User: How does a nanobody grip a site on bacterial elongation factor Ts where nonpolar side chains lie among histidines and charged groups? It has to cover the greasy patches while satisfying their polar neighbours.

The target is: MPVSPAAVKELRELTGAGILDCKNALEQANGDLQNAKDILRKRGLAVAAKRAERATAEGLIHSYLHHDGRLGALVEINCESDFVSRTEDFRQLAQDIALHVAATNPRYVSQDEIPDGAEGAPEELCLLLQPFVRDESVTIQDMTNEVIRKTGENVRVRRFARFELGR

The starting binder is: EVQLVESGGGLVKPGGSLRLSCAASGFPLDFFSMAWFRQAPGKEREFVSKIEWDGSTEYADSVKGRFTISRDNAKNSLYLQMNSLRAEDTAVYYCARIFRLISGQQIIWGQGTLVTVSS

Modelled complex:
């Protein structure tokens, strides 16, 4: 079905999508602007979901033991390939997160993991929401996102364990 | 659990000296901003001094040159050396751990130790 150039221009202005994508969405929607917007939104959501669901079977486990021997942590950080797991950026991220966990004693990785009724602000409980103790201008999520940007791979903080002597 | 326990307060004459201690547990003291605050009767709690994780220090104008903040990482302890004490230094002194969050500061307080400066 042919679509008017005016409709393509309007959809492009509303969505920011490429001209060919807008034309194809309008053709699939039989010229209906709202349905075409929905088609483009679902494609964008599907791409984001596809990246977020990419398997992260590689990575490393890193440790931190504080110099007094009274606090320590292990963290598992995952990525997609063993090539990325060997990069300095990935290893540094893992070292920094292990140190941070030992220092701040978070309870959960992400806000989604907080049980209903848990006491405390999400920023106190969740690792990813906390400013890094060695650079309070960035959160742990920000640091993780920067490694994702640099490597082009999904990177996840999977889990951690913290030990305090006498606990 | 995070705990801060102050000690070393007491009665001292004007011009005297006193050393306050704060024992920290549950976290590595040298990874955080650590501070001393004080609260005189009928007044709001006010900043006295802090030491940042990198060792840099800051002092309220009223105590500069007389008070020294320090820490001992091996003992996980914070100190305030108070010299040339004045009557206006009389207050309950609190140790604090400060962690800056996006929504505001998280401050954990000790229970306080009383310093009285009088003849």
């Amino acid at each position: 079905m042919p679509v008017s150039p005016a409709a393509v221009k309007e959809l492009r202005e509303l969505t920011g999508a490429g001209i060919l994508d807008c034309k194809n969405a309008l053709e699939q929607a039989n010229g209906d602007l709202q349905n075409a917007k929905d088609i483009l939104r679902k494609r964008g959501l599907a791409v984001a979901a596809k990246r977020a669901e990419r398997a992260t079977a590689e990575g490393l486990i890193h440790s931190y033991l504080h110099h007094d021997g009274r606090l320590g942590a292990l963290v598992e950080i995952n990525c997609e390939s063993d090539f990325v797991s060997r990069t300095e950026d990935f290893r540094q991220l893992a070292q920094d997160i292990a140190l941070h966990v030992a220092a701040t004693n978070p309870r959960y990785v992400s806000q989604d993991e907080i049980p209903d009724g848990a006491e405390g602000a999400p920023e106190e409980l969740c690792l990813l929401l906390q400013p890094f103790v060695r650079d309070e201008s960035v959160t742990i999520q920000d640091m993780t996102n920067e490694v994702i940007r640099k490597t082009g791979e999904n990177v996840r903080v999977r889990r951690f364990a913290r030990f305090e002597l006498g606990r | 659990e995070v705990q801060l326990v102050e000690s070393g307060g007491g009665l001292v004459k004007p011009g005297g000296s006193l050393r306050l201690s704060c024992a920290a547990s549950g976290f590595p003291l040298d990874f955080f901003s650590m501070a001393w605050f004080r609260q005189a009767p009928g007044k709001e709690r006010e900043f006295v001094s802090k030491i940042e994780w990198d060792g840099s220090t800051e002092y309220a104008d009223s105590v500069k040159g007389r008070f020294t903040i320090s820490r001992d990482n091996a003992k996980n302890s914070l100190y305030l050396q108070m010299n040339s004490l004045r009557a206006e230094d009389t207050a309950v002194y609190y140790c604090a751990r400060i962690f800056r969050l996006i929504s505001g500061q998280q401050i954990i307080w000790g229970q306080g130790t009383l310093v009285t400066v009088s003849s």

Expert: It sets CDR1 against a patch around target H66 and A103, while CDR3 reaches target P131, E123 and E136. Numbering is sequential along each chain, not an antibody scheme. All structures and outcomes here are computed predictions about the interface, not measurements. Each design is compared with the reference, the best so far, which is initially the starting binder.

User: What does F32->L do in the binder's CDR1?

Expert: F32 rests on target A103, T104 and V133. With leucine, predicted affinity is about unchanged, and the reference stays. L32 keeps only V133, but new contacts elsewhere, including a backbone hydrogen bond from binder I102 to target E123, may compensate.

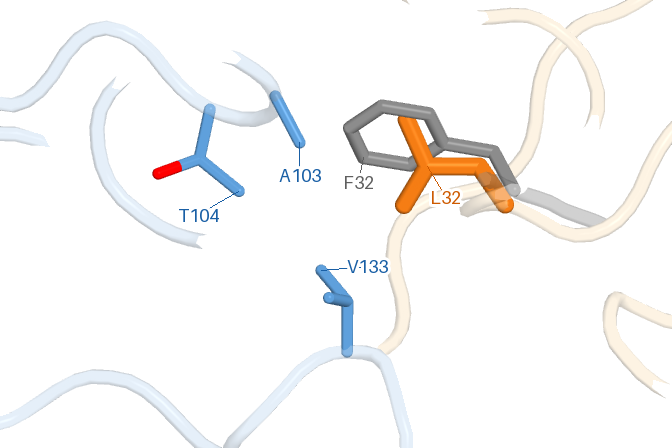
F32->L is shown with the old side chain gray, the new one orange, and target A103, T104 and V133 blue. Here and below, any dashes link polar atoms that lie close in one sampled model; the text counts only contacts that most of the models share.

User: And F31->H next door?

Expert: F31 sits among target Y64, H66, L99, A103 and R134. The design is a poorer predicted binder. Histidine hydrogen-bonds to Y64 but packs only against L99 and A103, suggesting that the bond does not repay the lost packing.

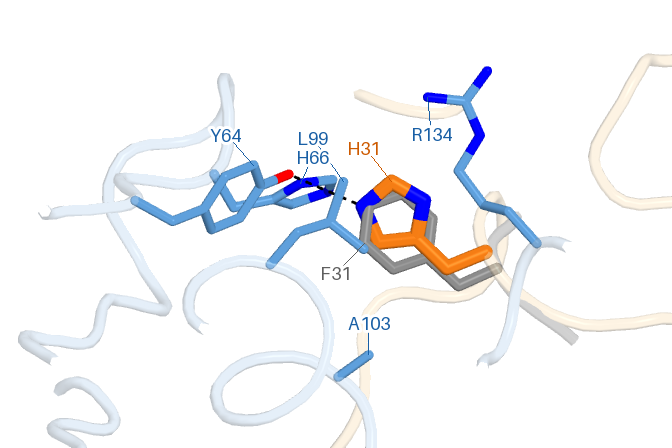
F31->H is shown with target Y64, H66, L99, A103 and R134.

User: What about F99->L in CDR3?

Expert: F99 lies against target T104, P131 and V133. Predicted affinity decreases sharply. The binder cannot be placed reliably, so a need for the broad ring is only an inference.

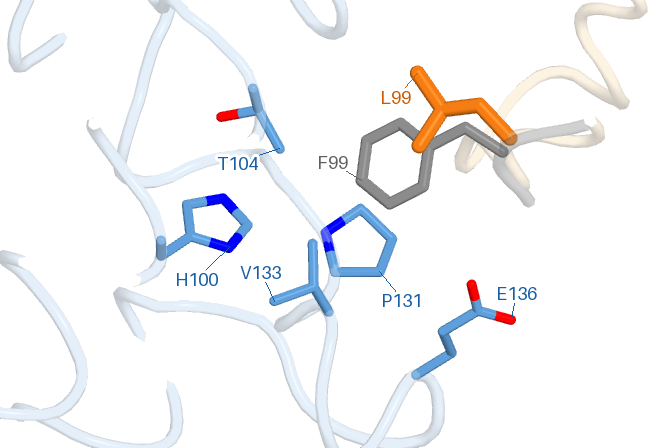
F99->L is shown with target T104, P131 and V133.

User: How does F32->D fare?

Expert: It replaces the ring touching target A103, T104 and V133, and is predicted to bind far worse. No dependable pose emerges. Since leucine is tolerated, the likely cost is putting a short, charged group against a largely nonpolar surface.

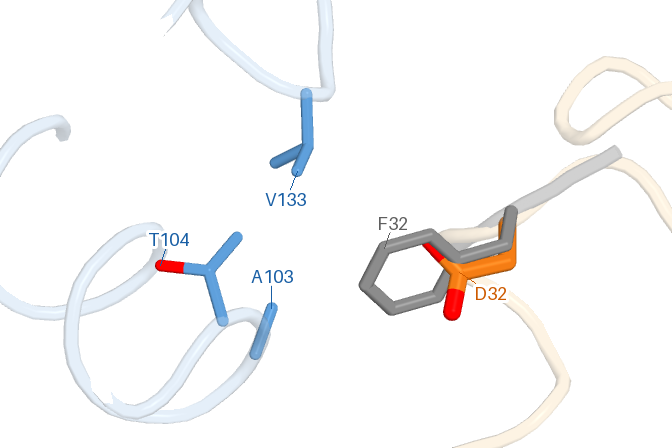
F32->D is laid onto the earlier design's pose beside target A103, T104 and V133.

User: And L101->G in CDR3?

Expert: L101 leans on target E123. This design scores far below the reference, and its binding geometry is uncertain. Glycine may loosen the loop, though there are no reliable contacts to confirm that.

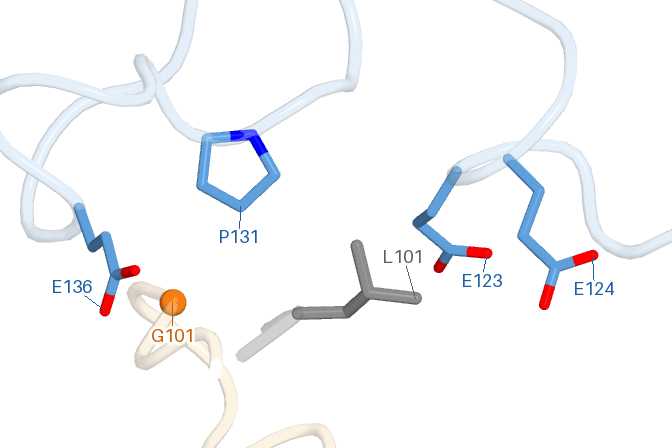
L101->G is shown with target E123, E124, P131 and E136.

User: What happens with P28->Y in CDR1?

Expert: P28 touches target H66, L71 and A103. The substitution is predicted to strengthen binding, and this design becomes the reference. Y28 keeps H66 and L71, while binder F31 trades target R134 for L71. Binder F99 and I102 gain packing against target E136 and E123, respectively, so the benefit may come from both loops settling differently.

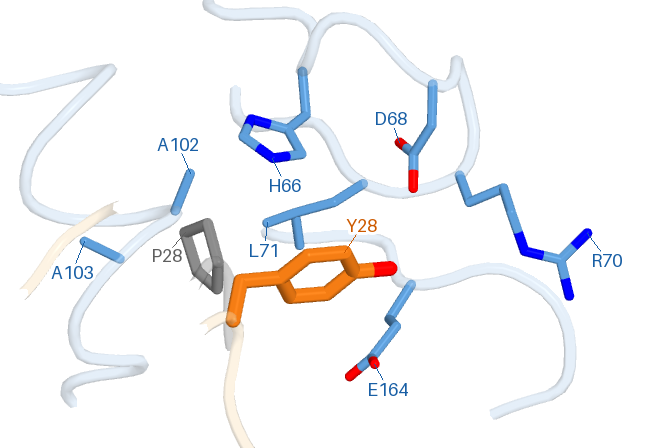
P28->Y is shown with target H66, D68, L71 and A103.

User: With Y28 in place, what does F99->L do?

Expert: F99 now covers target T104, P131, V133 and E136. Leucine again makes a far poorer predicted binder. It retains only E136, and target E123 loses its packing with binder I102 and its backbone hydrogen bond from binder S103. The ring probably helps seat the rest of CDR3.

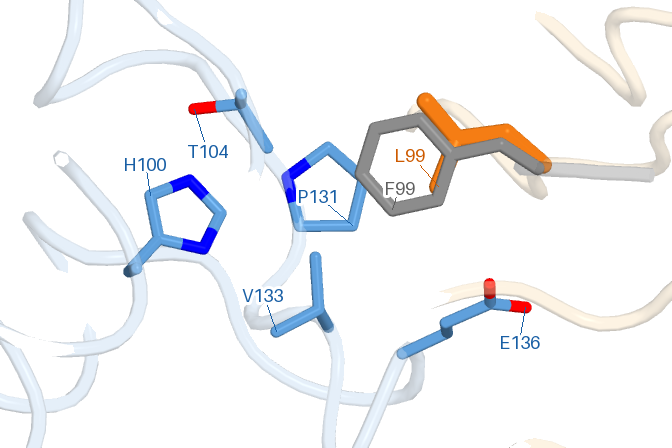
F99->L is shown with target T104, P131, V133 and E136.

User: And F99->Y?

Expert: Starting from those same phenylalanine contacts, predicted affinity increases, and Y99 joins Y28 in the reference. Tyrosine preserves the ring's packing and adds a hydrogen bond to the backbone of target P131. That bond plausibly outweighs the packing lost between binder F32 and target T104, and between binder I102 and target E123.

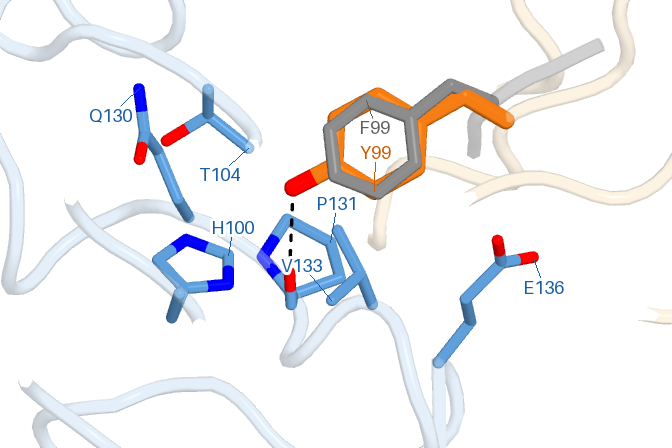
F99->Y is shown with target T104, P131, V133 and E136.

User: What about Y99->N?

Expert: Y99 spans target T104, P131, V133 and E136 and bonds to the P131 backbone. The design is predicted to bind much worse. Asparagine only grazes E136, and binder F32 loses target V133. Although it can form hydrogen bonds, asparagine seems too short to stand in for tyrosine.

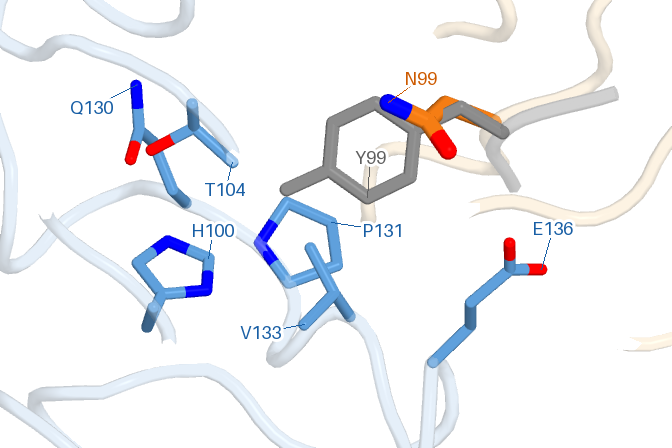
Y99->N is shown with target T104, P131, V133 and E136.

User: How does F31->Y compare?

Expert: F31 nestles against target Y64, H66, L71, L99 and A103. Tyrosine scores below the reference. It hydrogen-bonds to Y64 and H66 but loses L71. Binder D30 also loses its bond to target H67, and binder F32 and Y99 lose target V133. As with histidine, the new polar bonding appears to come at the expense of fit.

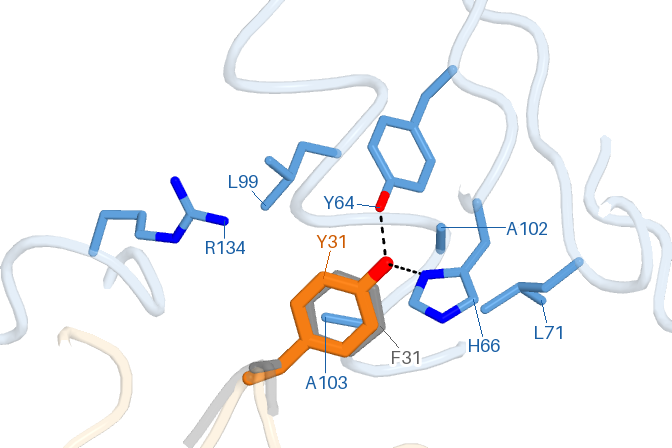
F31->Y is shown with target Y64, H66, L71, L99 and A103.

User: What does L101->G do in the current reference?

Expert: L101 still rests on target E123. This time predicted affinity holds roughly steady, and the reference keeps leucine. Glycine makes no lasting target contact, while binder F32 regains target T104. Perhaps Y28 and Y99 now hold the binder well enough to tolerate a looser loop. The same substitution can have very different effects in different backgrounds.

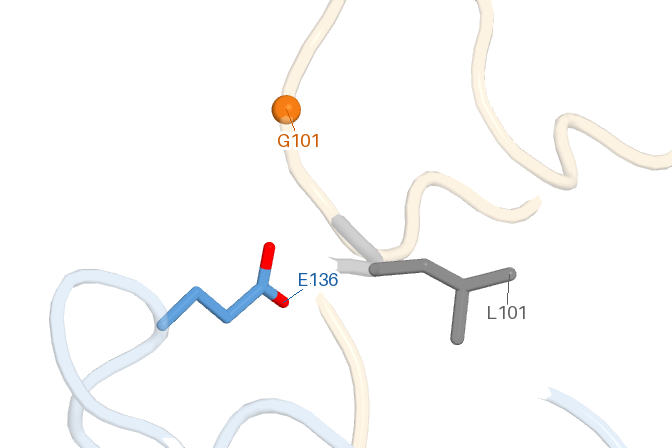
L101->G is shown near target E136, with the old binder laid onto the new pose.

User: And L101->F?

Expert: Leucine's only partner is target E123. The design scores about level with the reference and is not carried forward. Phenylalanine reaches target E124 and P131 as well, but covering acidic groups with a nonpolar ring may bring little benefit.

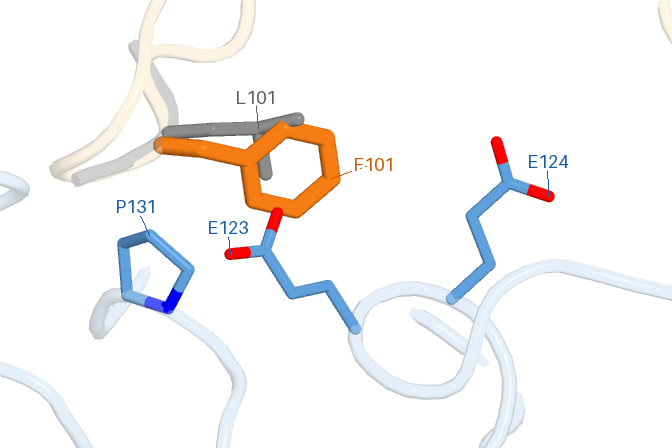
L101->F is shown with target E123, E124 and P131.

User: What about its neighbour, I102->Y?

Expert: I102 touches target T139. The design is predicted to bind about equally well, so isoleucine stays. Tyrosine finds no consistent partner on the target, which suggests that the T139 contact contributes little.

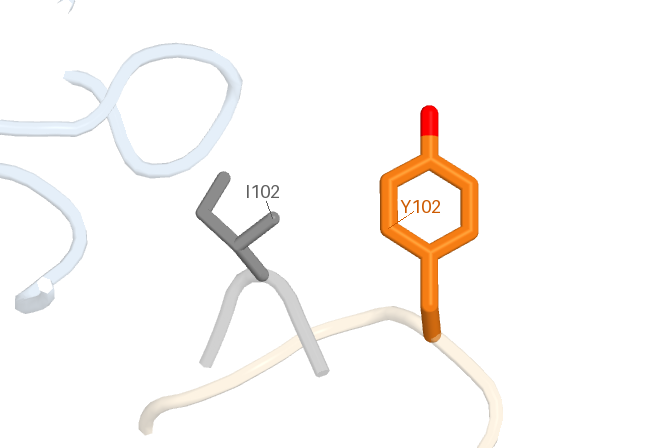
I102->Y is shown with the old binder laid onto the new pose and no target residue near enough to draw.

User: What happens with I98->L in CDR3?

Expert: I98 only brushes target E136. The design is a better predicted binder and becomes the reference. L98 is just as peripheral, but other contacts appear: binder F31 packs against target A102, the backbone of binder I102 bonds to target E123, and binder Q106 bonds to target E124. Moving the side-chain branch away from the backbone may let the loop settle better, though the residue's own contacts do not explain the gain.

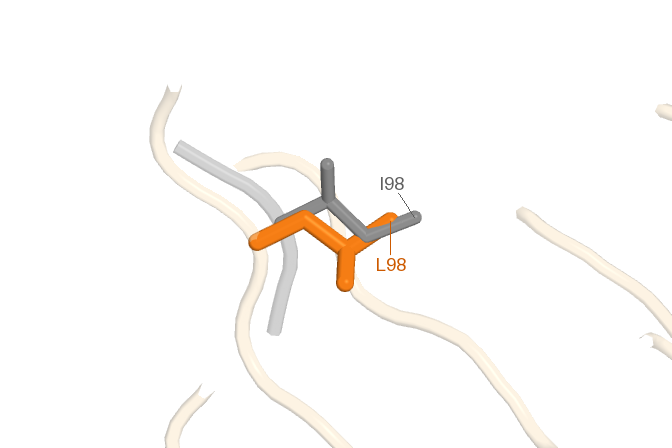
I98->L is shown with no target residue close enough to draw.

User: And L101->V?

Expert: L101 lies against target E123. Valine is predicted to weaken binding. It still touches E123, but binder I102 and S103 lose their backbone bonds to that residue, and binder R100 stops packing against target E136. Given that glycine and phenylalanine are tolerated in the preceding reference, the likely problem is valine's branching next to the backbone, which may distort the loop.

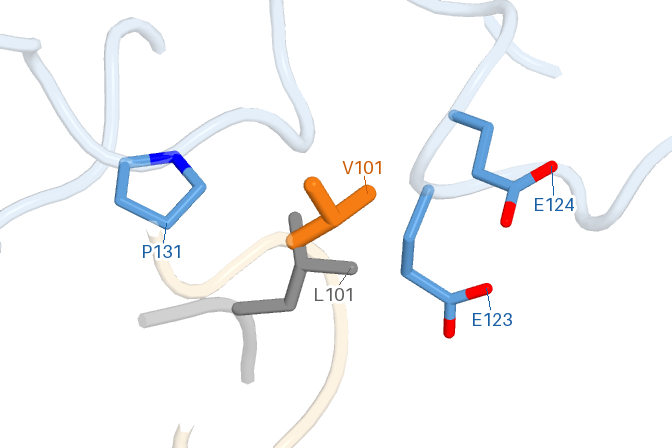
L101->V is shown with target E123, E124 and P131.

User: What does D30->E do in CDR1?

Expert: D30 hydrogen-bonds to target H66 and H67. Predicted affinity is essentially the same, and aspartate stays. Glutamate keeps those bonds and adds packing against H66, while binder F31 loses target A102. Either acid seems able to reach the histidines.

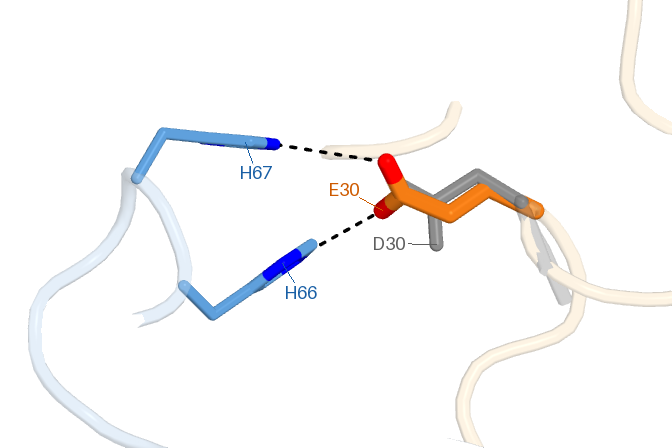
D30->E is shown with target H66 and H67.

User: How about Y99->V?

Expert: In this reference, Y99 packs against target T104, P131 and E136 and bonds to the P131 backbone. Predicted affinity decreases greatly. Valine scarcely reaches E136, and binder F31 loses target A102, although binder I102 picks up target L129. Like leucine and asparagine, valine probably cannot span the surface that an aromatic ring covers.

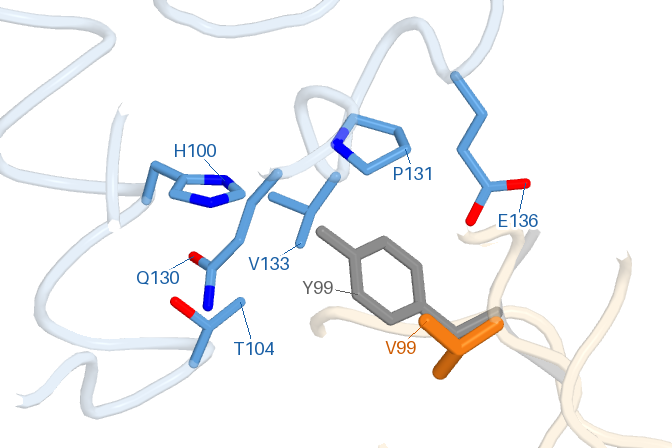
Y99->V is shown with target T104, P131, V133 and E136.

User: Which design is best overall?

Expert: The one combining P28->Y, I98->L and F99->Y. It is predicted to bind far better than the start, and its interface is modelled with confidence.

Its sequence is: EVQLVESGGGLVKPGGSLRLSCAASGFYLDFFSMAWFRQAPGKEREFVSKIEWDGSTEYADSVKGRFTISRDNAKNSLYLQMNSLRAEDTAVYYCARLYRLISGQQIIWGQGTLVTVSS

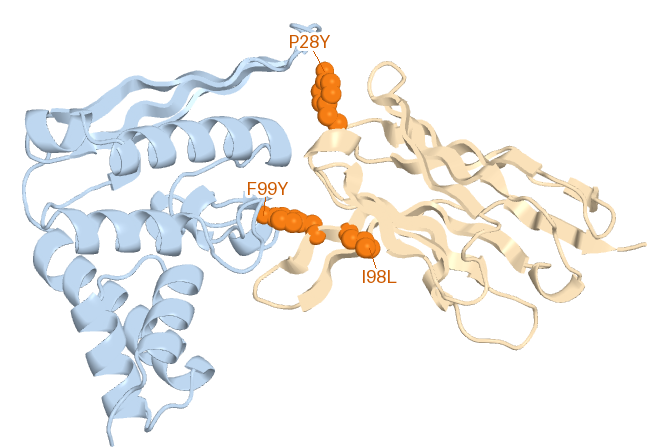
The whole final complex is shown with the target pale blue, the binder pale orange, and the side chains that differ from the start as orange spheres.

User: So what does this target want from a binder?

Expert: The predictions favor aromatic side chains in both CDR1 and CDR3. At binder position 99, tyrosine does best, covering target T104, P131 and E136 while bonding to the P131 backbone. At 31, phenylalanine suits the patch around target Y64, L71, L99 and A103, and at 28, tyrosine beats proline beside target H66 and L71. Binder position 32 accepts either phenylalanine or leucine.

Around that core, the models favor keeping the polar contacts intact: either acid at binder 30 for target H66 and H67, and a CDR3 backbone placed to bond with target E123, which leucine at binder 98 appears to support. Larger rings at binder 101 and 102 bring no clear gain.

In the binder, the predictions argue against smaller, nonaromatic residues at 99, aspartate at 32, more polar rings at 31 and valine at 101. Glycine at 101 is risky, since it is tolerated here only in the design that already carries Y28 and Y99.